# Side-chain replacements in a minibinder against a Zophobas morio TIL domain-containing protein

A tryptophan is the most distinctive residue of this site on the TIL domain-containing protein of Zophobas morio. It sits in a helical stretch of the target, while much of the remaining site is loop. The binder is a helical miniprotein of 68 residues. All structures and binding outcomes here are computed, and none comes from an assay.

Target sequence: MDYKFILFLILFSIIWKTSTAIECGENEEPTDCLDPCLPTCLQPYHVTCNFFVCNEGCQCKPGFLRSGPGESCIAPTECGAYCLENQEYTSCGSECPDTCTLRNQKCTDNCVMGCYCKKNYILDWLMGECILEESCFLAS

Starting binder: MTAMETLEALMEKLEKKRNKFTAAELEERFYRIMSYLVENYDLSEEEKEELEKILKDHVDEQIRIKNQ

Computed backbone of the complex, before any changes:
Amino acid sequence: MDYKFILFLILFSIIWKTSTAIECGENEEPTDCLDPCLPTCLQPYHVTCNFFVCNEGCQCKPGFLRSGPGESCIAPTECGAYCLENQEYTSCGSECPDTCTLRNQKCTDNCVMGCYCKKNYILDWLMGECILEESCFLAS
Amino acid sequence: MTAMETLEALMEKLEKKRNKFTAAELEERFYRIMSYLVENYDLSEEEKEELEKILKDHVDEQIRIKNQ
């Protein structure tokens, strides 16, 4: 038995083991099918994506959401520190806020904590921004 | 508007706003735009694959430009 060959197999096994584990950050858990459209502080309401490919990754544990795309998982009560310029924090926002294309939607009376558009701003849902109403995409 | 015309308009808007978005935010917009097209147009599987490739290539290009 060639000891160089055995050493190669041992080293290969060590490299293999260290490269295969998914380690998630604080308040995160592994998943086999990461939904790229999960809520964040910046868009705390439910967004259904009818299109994505399952990839393994890290998602926030129940009761947490990311402060923004690709950011850390935090409690919803902490979202206010992360709101963008045209947003403000609310503890009781709509599950279906008005957008450029969808107004006066009816949904449940459930409160959603997170960042919402300030007065005189409207959600451009496709760009994920709070903009002046006259700037809406497809406004003609 | 056709699905392709809508995609082209949204890609132009993304390009103009490239520097306002992080790479992660640009990737999220890929899924939002594709979901919007799938939801609002009656697309064949072939059409979905075509639009997906066009948008994916565009978003990847915007990310590459940001990282230069």
């Amino acid at each position: 038995m060639d000891y160089k060959f055995i050493l190669f197999l041992i080293l290969f096994s060590i490299i293999w083991k260290t490269s295969t584990a998914i380690e998630c950050g604080e308040n995160e858990e592994p998943t086999d099918c990461l939904d790229p459209c999960l809520p964040t502080c910046l868009q705390p309401y439910h967004v259904t994506c009818n299109f994505f490919v399952c990839n393994e990754g890290c998602q926030c544990k129940p009761g947490f959401l990311r402060s923004g795309p690709g950011e850390s998982c935090i409690a919803p009560t902490e979202c206010g520190a992360y709101c963008l310029e045209n947003q403000e924090y609310t503890s009781c926002g709509s599950e279906c806020p008005d957008t450029c294309t969808l107004r006066n939607q009816k949904c449940t009376d459930n409160c959603v904590m997170g960042c919402y558009c300030k007065k005189n701003y409207i959600l451009d849902w496709l760009m994920g921004e709070c903009i002046l109403e006259e700037s809406c995409f497809l406004a003609s | 508007m056709t699905a392709m015309e809508t995609l082209e308009a949204l890609m132009e808007k993304l390009e103009k706003k490239r520097n306002k978005f992080t790479a992660a935010e640009l990737e999220e917009r890929f899924y939002r735009i594709m979901s919007y097209l799938v939801e609002n147009y009656d697309l064949s599987e072939e059409e979905k694959e075509e639009l997906e490739k066009i948008l994916k290539d565009h978003v990847d290009e915007q990310i590459r430009i940001k990282n230069q």

Candidate 1. F21Y adds a hydroxyl to an aromatic ring in the loop after the binder's first helix. Next to the starting design, this variant is predicted to bind about equally well. Neither has a reliable placement on the target, so there are no contacts to compare, and the replacement is dropped.

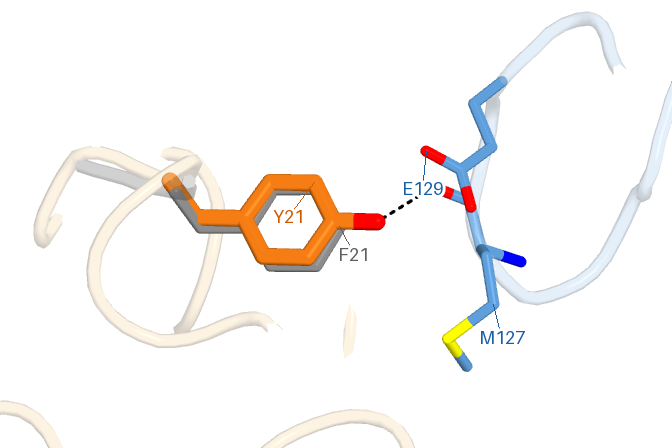
F21Y near target Met127 and Glu129, with the old side chain gray, the new one orange and target residues blue. In every panel, a dashed line is a polar contact in that particular model; the text goes by what most predictions agree on, which may be fewer bonds.

Candidate 2. Upon R29Y and S35Y, both in helix 2, the complex is predicted to form less readily. Bulky rings replace a charged side chain and a small polar one, but with no settled binding mode before or after, contacts cannot explain the decline. The starting design stays.

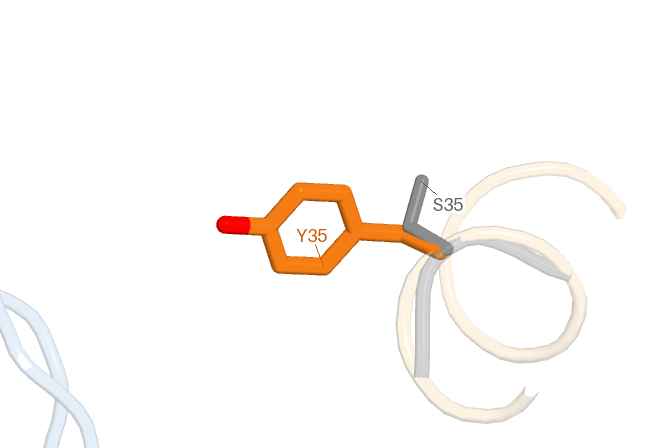
S35Y, with the old binder laid onto the new pose and no target residue near enough to draw.

Candidate 3. Put simply, L10Y in helix 1 leaves the modelled binder sticking about as before. Trading leucine for a larger, aromatic side chain does not give it a defined position on the target, and the change is not kept.

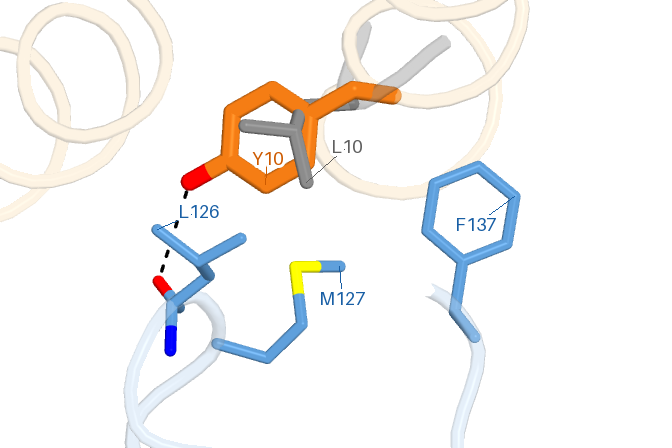
L10Y with target Leu126, Met127 and Phe137.

Candidate 4. Once L10Y is made together with Y31H in helix 2, the predicted interaction stays at roughly the starting level. The binder's placement remains uncertain, and neither replacement is retained.

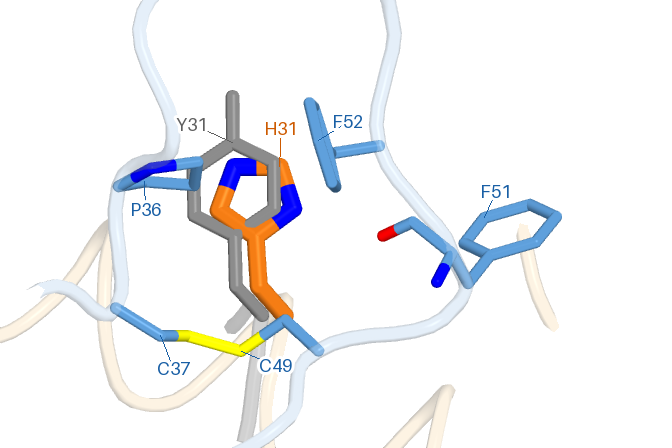
Y31H with target Pro36, Cys49, Phe51 and Phe52.

Candidate 5. Next to the starting design, the variant with Y31H and R32V in helix 2 is predicted to bind better. A defined interface appears: binder His31 rests against target Pro36 and hydrogen-bonds to the backbone of Phe51, while binder Val32 grazes target Cys37, Val47, Cys49, Trp125 and Leu126. These largely nonpolar surroundings plausibly suit a compact valine better than a long, charged arginine. Y31H brings no gain in candidate 4, which hints that R32V matters, though the two may act together. Both carry forward.

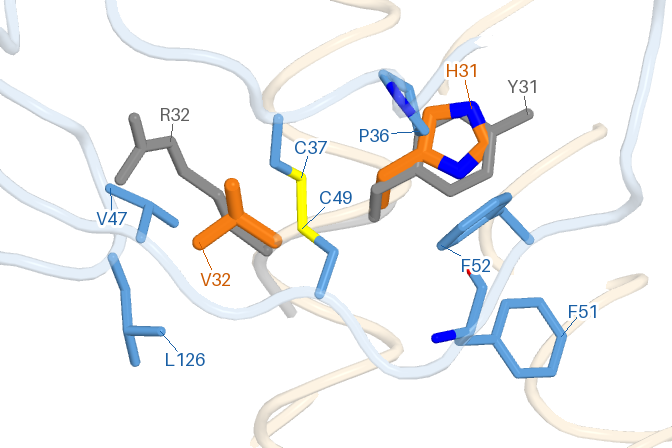
Y31H and R32V among target Pro36, Cys37, Val47, Cys49, Phe51 and Leu126.

Candidate 6. Upon V32N and V38T in helix 2, the modelled complex forms far less readily than with the best design so far. The valines had brushed the nonpolar patch and touched target Phe51, respectively, and with polar side chains in their place the defined interface disappears. Lost hydrophobic contact at either position is a likely cause. Both valines stay.

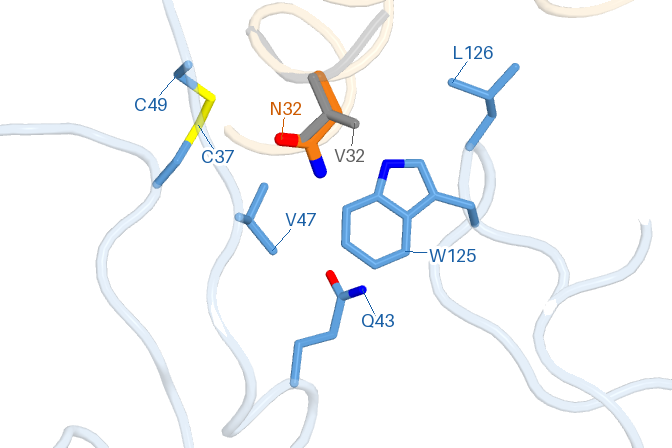
V32N laid onto the earlier pose, near target Val47, Cys49, Trp125 and Leu126.

Candidate 7. L10Y, paired with A24D in helix 2, is expected to make the binder stick more tightly. Where binder Leu10 met only target Leu126, Tyr10 also reaches Met127 and Leu138 and hydrogen-bonds to Asp124. Binder Asp24 keeps alanine's contact with target Pro69 and adds Gly70, and binder Phe21 now meets target Met127. Tyrosine's reach may become useful once the binder has a settled position, but its share cannot be separated from the aspartate's. Both are kept.

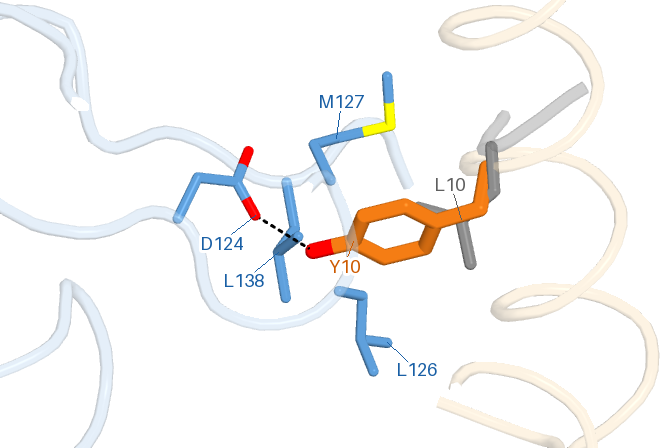
L10Y with target Asp124, Leu126, Met127 and Leu138.

Candidate 8. Once S35A in helix 2 and E52V in helix 3 are made, the predicted interaction is severely undermined. Binder Ser35 had touched target Cys49 and hydrogen-bonded to the backbone of Asn50 and Phe51, while binder Glu52 lay against that same phenylalanine. The variant cannot be placed reliably. Alanine lacks the hydroxyl for those bonds, a plausible cause, although E52V may contribute. Both are dropped.

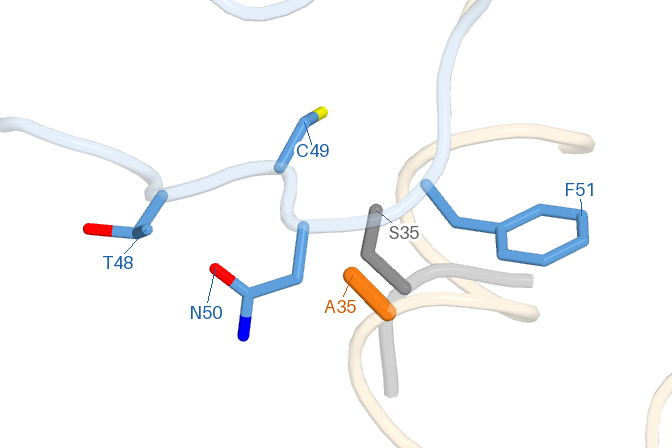
S35A beside target Thr48, Cys49, Asn50 and Phe51.

Candidate 9. Next to the best design so far, the variant with L14F in helix 1 and E28D in helix 2 is predicted to bind far worse. Binder Leu14 had contacted target Met127, and binder Glu28 target Pro69, but now no clear binding mode remains. The ring may crowd the methionine, or the shorter acid may fall short of the proline. Neither is kept.

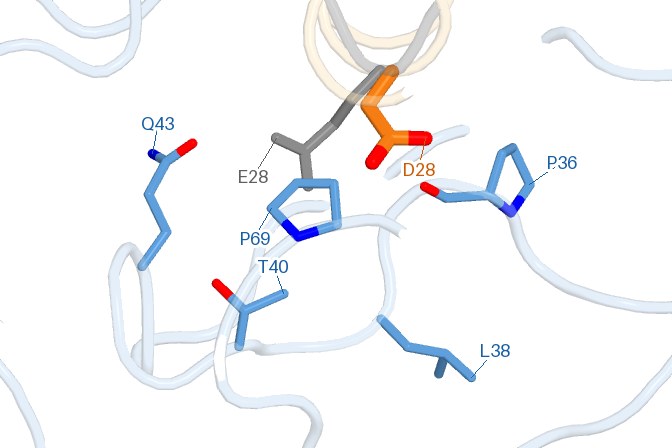
E28D laid onto the earlier pose, near target Pro36, Thr40, Gln43 and Pro69.

Candidate 10. Upon V32L alone, the computed complex forms far less readily. Binder Val32 had rested against target Leu126, whereas leucine meets Trp125. Binder Asp24 and Glu28 lose their hold on the target's Pro69 loop, and binder Met1 and Tyr36 pick up target Phe137 and Thr101, respectively. One extra carbon and a different branch point appear enough to shift the whole binder, so valine stays.

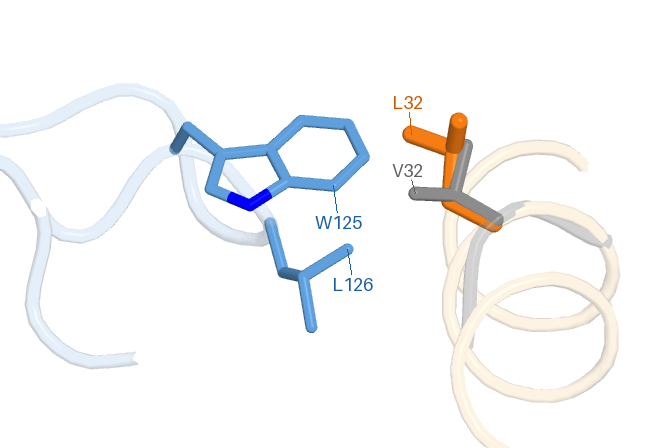
V32L with target Trp125 and Leu126, the old binder laid onto the new pose.

Candidate 11. Put simply, E25A in helix 2 makes the modelled binder stick more tightly. Alanine touches target Pro69 as glutamate did, and binder Tyr10 loses target Leu138, so the contacts do not explain the gain. Alanine's preference for helices, or one less charge beside binder Asp24 and Glu28, might help. The replacement carries forward.

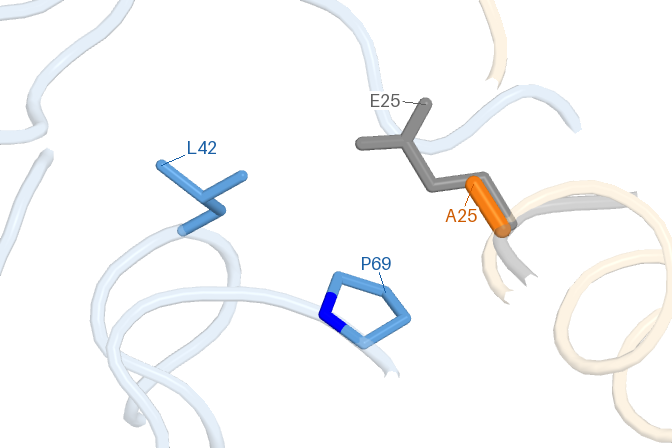
E25A with target Leu42 and Pro69.

Candidate 12. Once F21Y in the loop and E39D in helix 2 are made, the predicted interaction is strengthened. Binder Tyr21 keeps the ring's contact with target Met127 and adds a hydrogen bond to its backbone, while the shorter Asp39 preserves the bond to target Asn50. Binder Tyr10 gives up its bond to target Asp124, and binder Val32 its contact with target Val47. The hydroxyl that makes no evident difference in candidate 1 may help now that it has a partner, but E39D could also account for the gain. Both are kept.

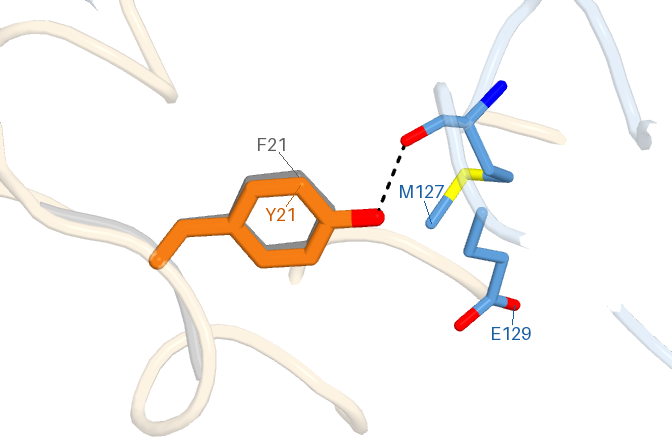
F21Y beside target Met127 and Glu129.

Candidate 13. Next to the best design so far, the variant with Y10M and E52Q is expected to bind far worse. Binder Met10 retains target Leu126 but loses Met127, while binder Gln52 still meets target Phe51, as binder Phe30 now does too. Binder Glu28 leaves target Pro69, and binder Arg29 loses its hydrogen bonds to target Gln43 and Trp125. Removing tyrosine may loosen the wider interface, though the lost charge at position 52 could also matter. Neither is retained.

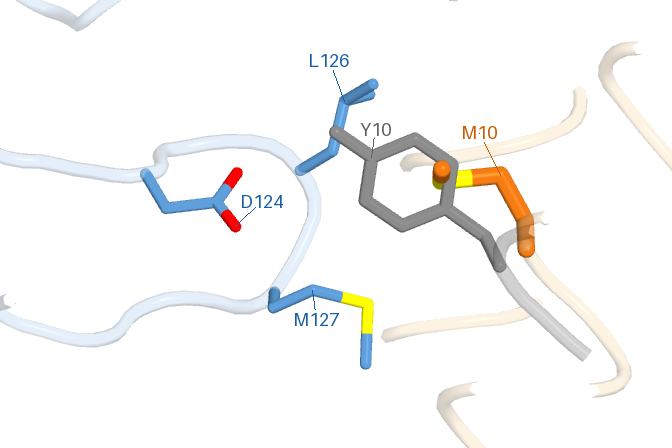
Y10M with target Asp124, Leu126 and Met127.

Candidate 14. Upon Y10F in helix 1 and M34V in helix 2, the complex is predicted to form far less readily. Binder Phe10 also keeps target Leu126 and loses Met127, and the short Val34 only skims target Phe51, which methionine had pressed against. Binder Tyr21, Glu28 and Val32 lose their packing with target Met127, Pro69 and Leu126, respectively. A new salt bridge from binder Lys20 to target Glu129 does not compensate. The missing hydroxyl, the shorter reach or both may be responsible, and the pair is dropped.

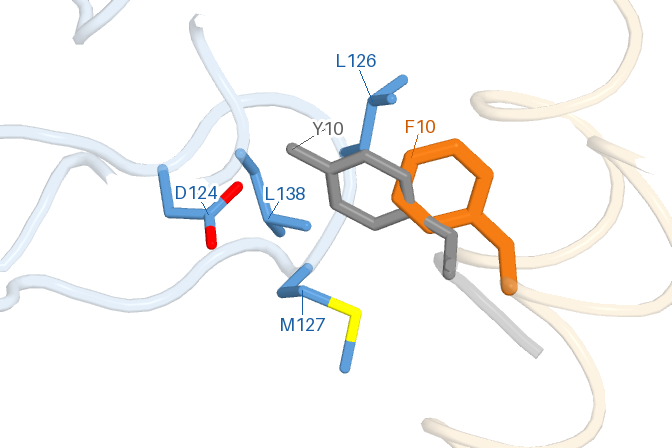
Y10F with target Asp124, Leu126, Met127 and Leu138.

Candidate 15. V32I and S35W make the modelled binder stick far less tightly. Valine had met target Leu126 and serine had bonded to the backbone of target Asn50 and Phe51, but the larger pair leaves no dependable placement. Crowding seems likely at either position, and tryptophan also removes serine's hydroxyl. The best design so far is unchanged.

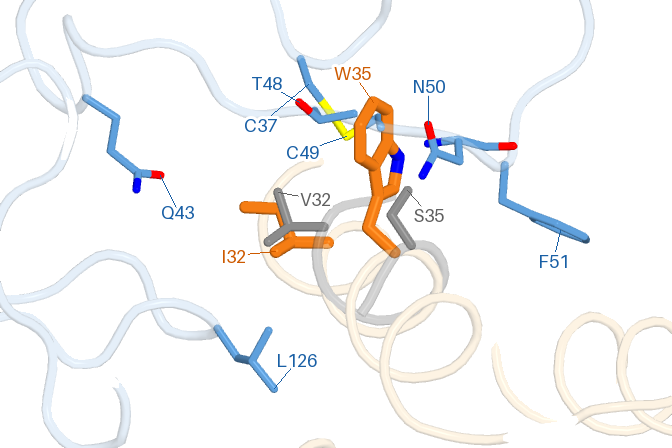
S35W and V32I laid onto the earlier pose, near target Cys49, Asn50, Phe51 and Leu126.

Candidate 16. Once R29G is made in helix 2, the computed interaction is greatly undermined. Binder Arg29 had hydrogen-bonded to target Gln43 and the backbone of Trp125 and Leu126 while lying against Met127. With glycine, the binder has no settled position. Arginine probably ties two parts of the site together, and glycine may also weaken the helix. Arg29 stays.

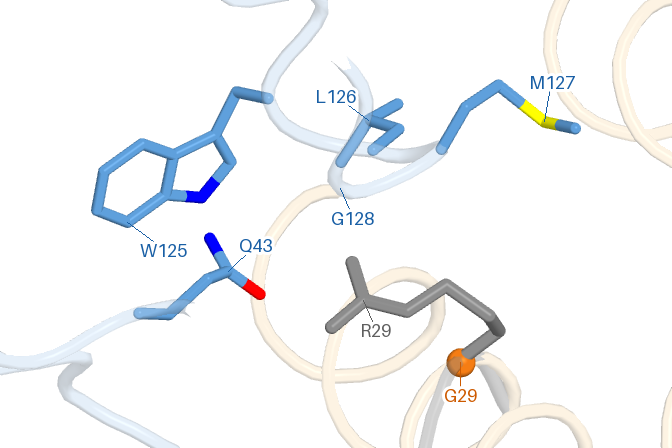
R29G laid onto the earlier pose, near target Gln43, Trp125, Leu126 and Met127.

The best design overall is candidate 12, which carries L10Y, F21Y, A24D, E25A, Y31H, R32V and E39D. It is predicted to bind far better than the starting design, with a confidently modelled interface.

Final binder: MTAMETLEAYMEKLEKKRNKYTADALEERFHVIMSYLVDNYDLSEEEKEELEKILKDHVDEQIRIKNQ

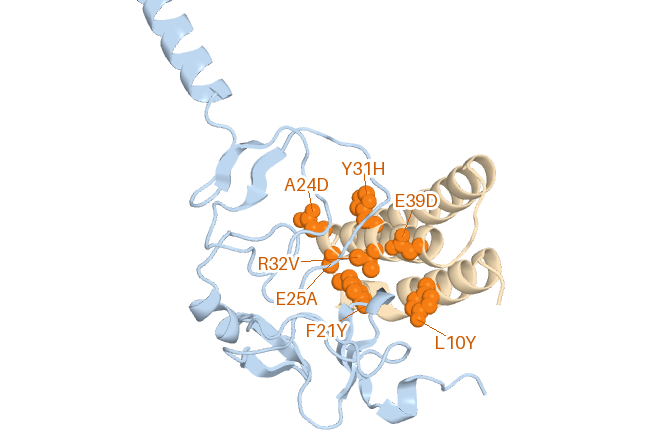
The final complex, with the target pale blue, the binder pale orange and side chains that differ from the start as orange spheres.

The predictions favor a binder whose second helix spans three patches of the target. Around target Leu126 and Met127, they favor aromatic and aliphatic packing from binder Tyr10, Leu14, Tyr21 and Tyr36, flanked by salt bridges from binder Lys13 and Lys17 to target Asp124 and Glu129. Along the target's Phe51 loop, they favor hydrogen bonds from a small Ser35 and an acidic Asp39. Binder Met34, Val38 and Glu52 surround that phenylalanine, and binder His31 meets target Pro36 and Phe52. At target Pro69, they favor a small Ala25 between binder Asp24 and Glu28.

The clearest things to avoid, each shown by a single replacement, are stripping away the hydrogen-bonding side chain of Arg29 and enlarging the compact, nonpolar Val32 to leucine. With less certainty, because the replacements come in pairs, the predictions also disfavor polar residues at binder positions 32 and 38, shorter ones at 28 and 34, a ring at 14, and the loss of Tyr10, Ser35 or Glu52.